Redesigning a minibinder against a thioredoxin-like protein

The target was a thioredoxin-like fold domain-containing protein from Pristionchus entomophagus, and the binder was a helical minibinder of 74 residues.

Target sequence: MSKFADMELVIADGRRVDAAAHLQGKIMALYLVDVDEEACSTLTRTLNDLEHKLEVAGKPFEVIVMSADREEKRLIESSFGMRQWSRFDGMTMIEPLRDEYNMFEAPALRIVNSDGTVVSDMAVEELQHFADGGTSATDLYEEWKSNELMDD

Starting binder: PLNDDELYDAARELFREVLEVFEENPELAIEIMEEGFEEMAKDVEDMELLAEYYEQLADWVNFKLAEREAEEQQ

The site included two mainly helical stretches of the target, E38 to N48 and E72 to S79, along with loop residues V35 and F80 to R83. It mixed hydrophobic side chains with charges of both signs. Every effect on binding described here came from a calculation rather than an experiment, as did every structure. Each round changed the running best, initially the starting binder.

1. The changes were D9→K and E23→D, in binder helix 1. Neither old residue had assignable contacts, since the starting binder could not be placed reliably on the target. The predicted effect on binding was favorable, and this variant became the running best. K9 formed a salt bridge with target E38, and D23 another with target K73. Complementary charges far apart on the helix probably fixed its register, though neither was tested alone.

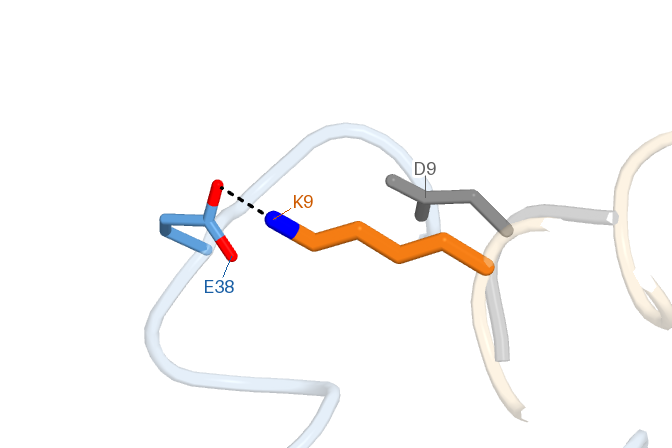
D9→K beside target E38, with the old side chain gray, the new one orange and the target residue blue. In every panel, a dashed line is a polar contact in that particular model; the text counts only contacts that most of the models share.

2. Next came D4→E and Y8→E. D4 had only grazed target R45, whereas Y8 had rested against target S41, R45, F80 and G81. Predicted binding went sharply downward, and the pair was dropped. No reliable placement remained, probably because glutamate could not replace the broad packing surface of the ring.

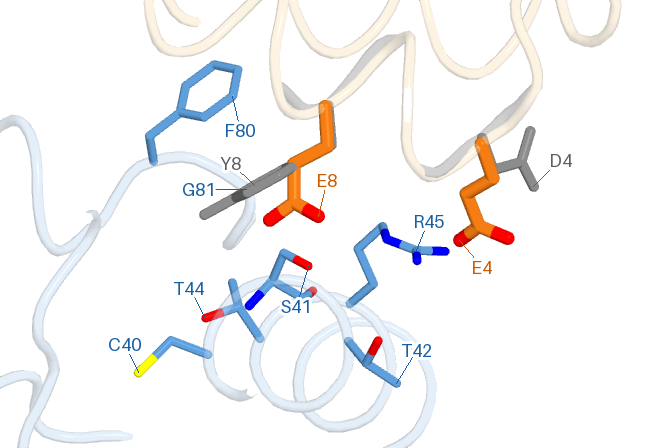
Y8→E and D4→E, with target S41, R45, F80 and G81.

3. This round combined K9→D, A11→G and L19→S. K9 had paired with target E38, A11 had touched target F80, and L19 had lain against target K73 and E77. In the model, the set seemed strongly unfavorable to binding and was not kept. The binder had no dependable position. Plausibly, aspartate repelled target E38 while glycine and serine gave up nonpolar contact and helix stability.

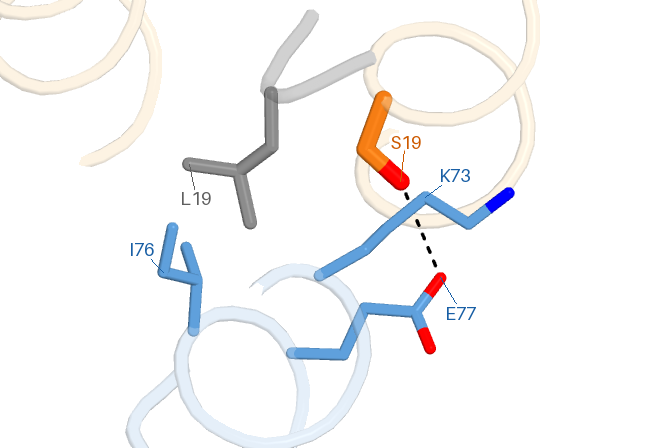
L19→S, with target K73, I76 and E77.

4. R12→F, F15→L and R16→K went in together. R12 had contacted target V35 and F80, hydrogen bonding to the V35 backbone, and F15 had leaned on target I76 and F80. R16 had formed salt bridges with target D36 and E77 but sat near the like charge of target R74. Computationally, this binder bound far more favorably than the running best, and replaced it. F12 lay against target V35, E77 and F80, L15 met target E77 and F80, and K16 only brushed E77. Binder Y53 also gained contact with target G81. Better hydrophobic packing and less repulsion may together have outweighed the lost polar bonds.

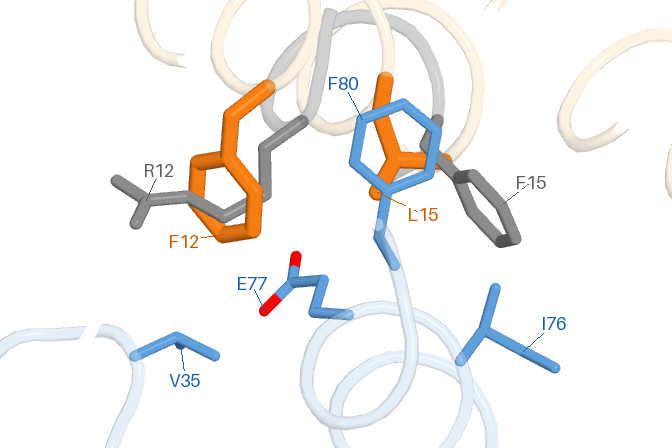
R12→F and F15→L, with target V35, I76, E77 and F80.

5. Y8→H and D23→N altered a ring resting on target S41, R45 and F80 and an acid paired with target K73. Much weaker binding was computed, so the running best stood. The complex was no longer well defined. Histidine is smaller and more polar than tyrosine, and asparagine cannot form a salt bridge, so either could have been responsible.

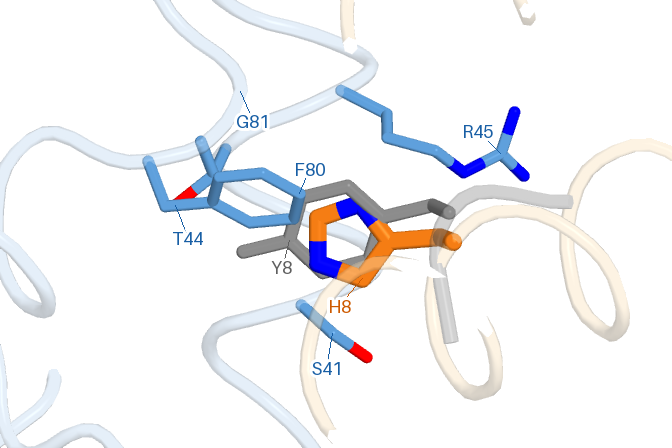
Y8→H, with target S41, R45, F80 and G81.

6. The changes were F12→E and K16→D. F12 had covered target V35, E77 and F80, while K16 had scarcely reached E77. The predicted effect was severely detrimental, and both were discarded. No convincing binding mode emerged, probably because a hydrophobic contact was gone and both new acids would face target E77.

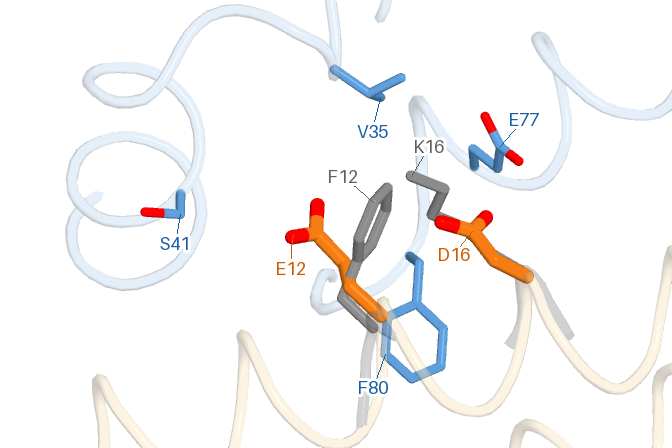
F12→E and K16→D, with target V35, E77 and F80.

7. D5→F was paired with D23→N. D5 had lain against target R45 in a salt bridge, and D23 had paired with target K73. Modelled binding moved steeply downward, and neither change was kept. The binder could not be placed with confidence, perhaps because both charge pairs were lost. Since D23→N also appeared in round 5, it could have contributed to both results.

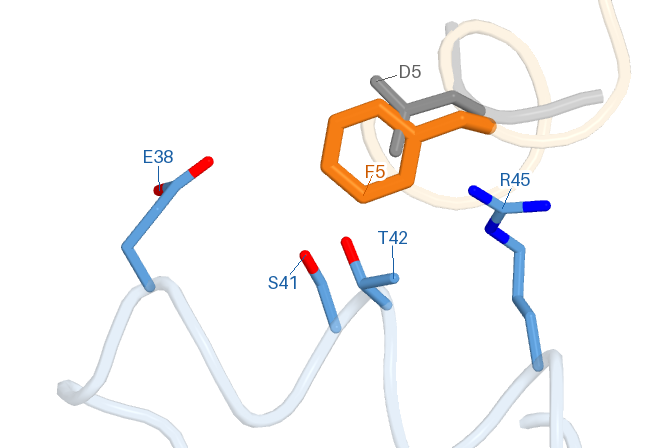
D5→F, with target E38, S41, T42 and R45.

8. In helix 3, E52→G and Y53→L replaced residues that had touched target R83 and target F80 and G81, respectively. The pair seemed highly unfavorable to predicted binding and was set aside. No trustworthy interface remained. Glycine may have loosened the helix, and leucine may have covered the target loop less well than a flat ring.

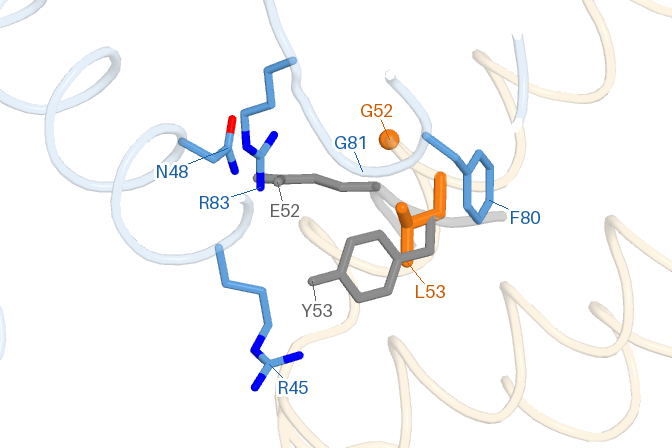
Y53→L and E52→G, with target F80, G81 and R83.

9. L50→F and W60→I also lay in helix 3. L50 had made no consistent target contact, and W60 had rested on target I76. Computationally, the variant bound more favorably than the running best and took its place. I60 kept the contact with target I76, while F50 still had no regular partner on the target. Binder Y8 regained target G81, but binder K64 lost its salt bridge to target E72, and binder E67 came near that same acid. These contacts did not readily explain the gain; the helices may have settled differently.

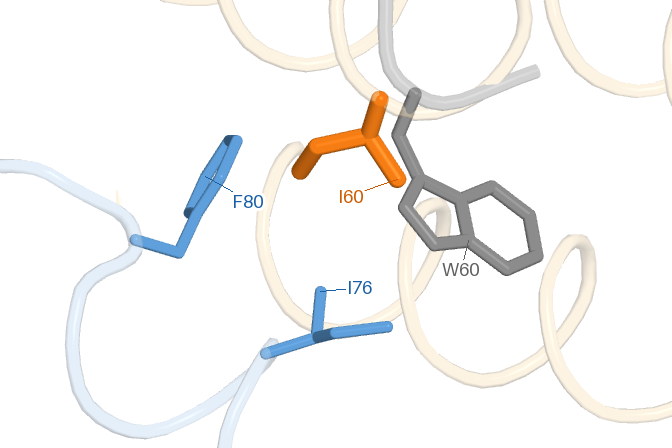
W60→I, with target I76 and F80.

10. This round brought A11→W, F12→Y and K64→N. A11 had sat against target F80, F12 against target V35, E77 and F80, and K64 had just skimmed target E72. The calculation gave far weaker binding, and the set was dropped. With no reliable complex to inspect, the likeliest explanation was crowding by tryptophan in alanine's space, although the added tyrosine hydroxyl or lost charge could also have mattered.

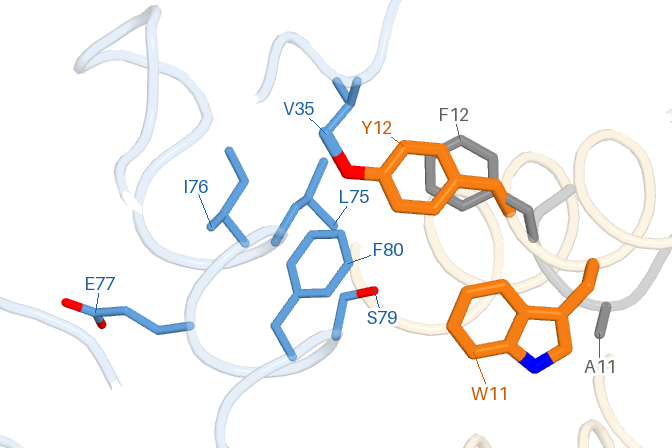
F12→Y and A11→W, with target V35, E77 and F80.

11. L19→F, M33→L and E67→K touched all three helices. L19 had nestled against target K73 and I76, M33 had no lasting target contact, and E67 had been close to target E72. The predicted effect on binding was very detrimental, leaving the running best in place. The binder's position became uncertain. Lysine might have been expected to suit target E72, so suspicion fell on the bulkier ring at position 19.

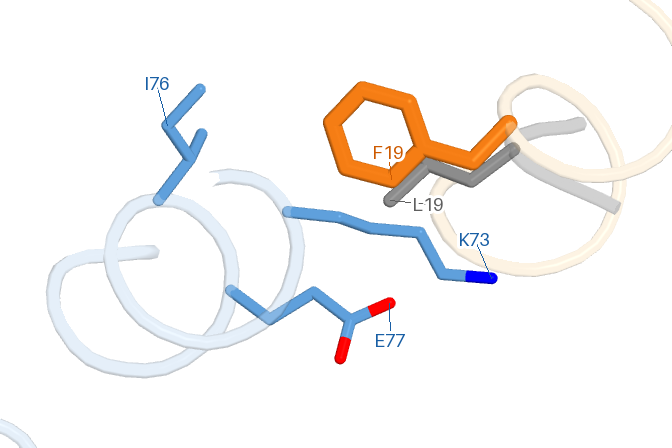
L19→F, with target K73, I76 and E77.

12. L19→F and E67→K were next combined with A11→S. The old residues had neighbored target K73 and I76, target E72, and target F80, respectively. Predicted binding fell a long way, and the variant was discarded. Again there was no clear binding mode. Serine may have suited the target ring poorly, but the pair shared with round 11 was the simpler explanation.

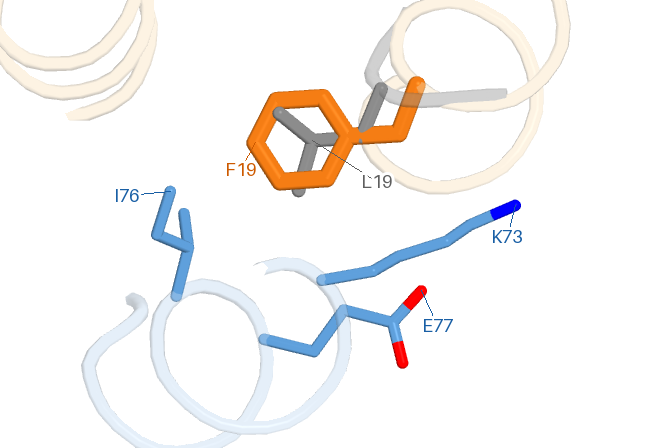
L19→F beside target K73, I76 and E77.

13. L19→F and E67→K then went in alone, replacing the leucine on target K73 and I76 and the acid near target E72. In the model, the pair seemed strongly unfavorable to binding and was not retained. It was thus enough to unsettle the complex without M33→L or A11→S. Phenylalanine may have fitted poorly, or lysine may have been repelled by target K73; the two were never separated.

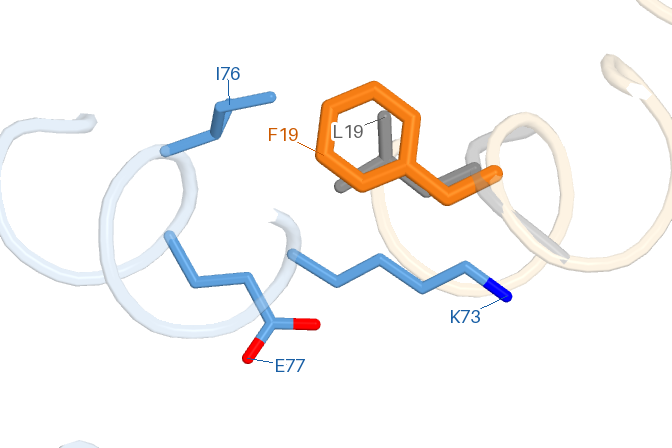
Target K73, I76 and E77, with the binder's L19→F change.

14. F12→N and Y53→V replaced two rings that shared target F80, with F12 also touching target V35 and E77, and Y53 target G81. Computationally, this binder bound far less favorably than the running best, which was kept. It found no dependable orientation, probably because the smaller side chains left target F80 poorly covered.

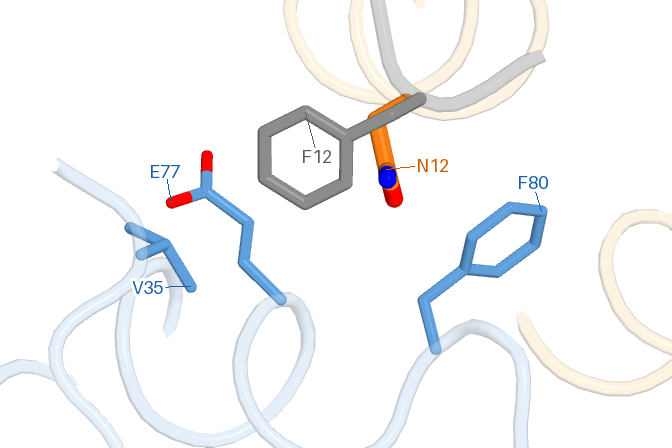
F12→N, with target V35, E77 and F80.

15. The changes were L15→T, K16→Q and L19→A. L15 had contacted target E77 and F80, K16 had brushed E77, and L19 had met target K73 and I76. Much weaker binding was computed, and the set was rejected. No well-defined interface survived. Shortening both leucines probably cost more than altering the peripheral lysine.

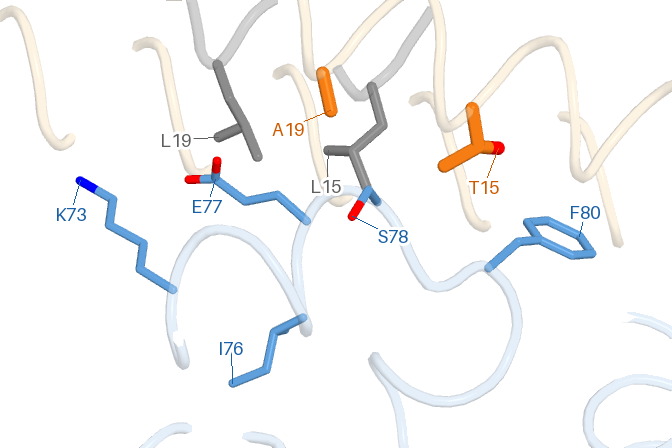
L15→T and L19→A, with target K73, I76, E77 and F80.

16. Y8→K came with E20→T and L57→I. Y8 had spanned target S41, R45, F80 and G81, whereas E20 and L57 had only grazed target K73 and F80, respectively. The predicted effect was heavily detrimental, and none was carried forward. The binder could not be reliably positioned. Lysine may have repelled target R45, but loss of tyrosine's packing would also fit the glutamate and histidine variants.

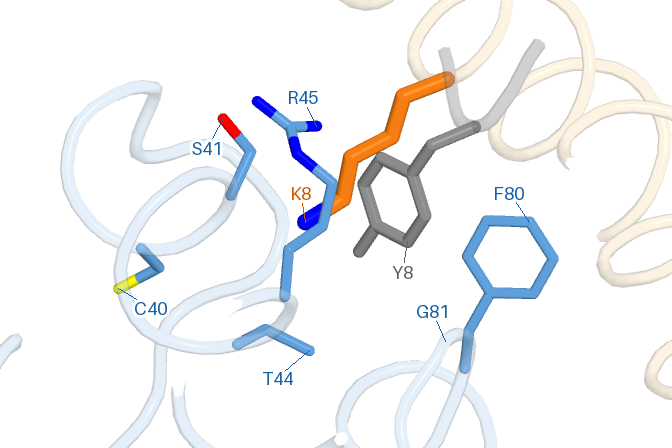
Y8→K, with target S41, R45, F80 and G81.

The best design overall came from round 9 and carried D9→K, R12→F, F15→L, R16→K, E23→D, L50→F and W60→I. It had a confidently modelled interface and far better predicted binding than the start.

Final binder: PLNDDELYKAAFELLKEVLEVFDENPELAIEIMEEGFEEMAKDVEDMELFAEYYEQLADIVNFKLAEREAEEQQ

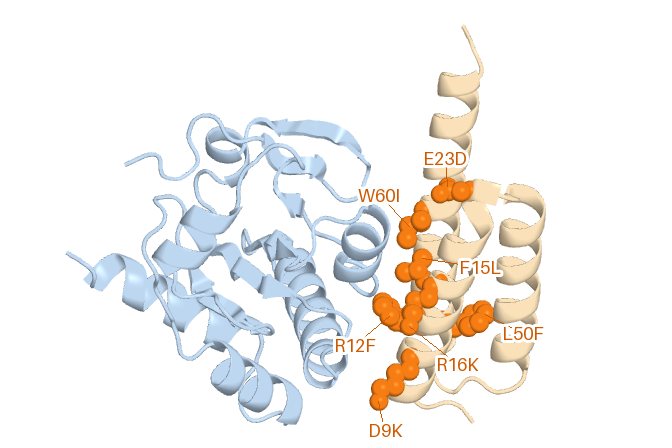
The whole final complex, with the target pale blue, the binder pale orange and side chains that differ from the start as orange spheres.

The predictions favored a largely hydrophobic cradle around target F80: aromatic rings at binder positions 8, 12 and 53, a small alanine at 11 and leucine at 15. Binder Q56 joined it and hydrogen bonded to the backbone of target G81. Alongside, medium-sized aliphatic residues, binder L19 and I60, covered target I76. At the rim, the favored designs matched charges, with binder D5 facing target R45 and binder K9 facing target E38. Binder D23 had paired with target K73 in earlier models, though that bridge was not among the final contacts.

Because changes always came in groups, these preferences remained inferences. The predictions argued against polar or charged replacements for the rings at 8 and 12, a smaller side chain at 53, shrinking or enlarging the residues at 11 and 19, and removing the paired charges at the rim.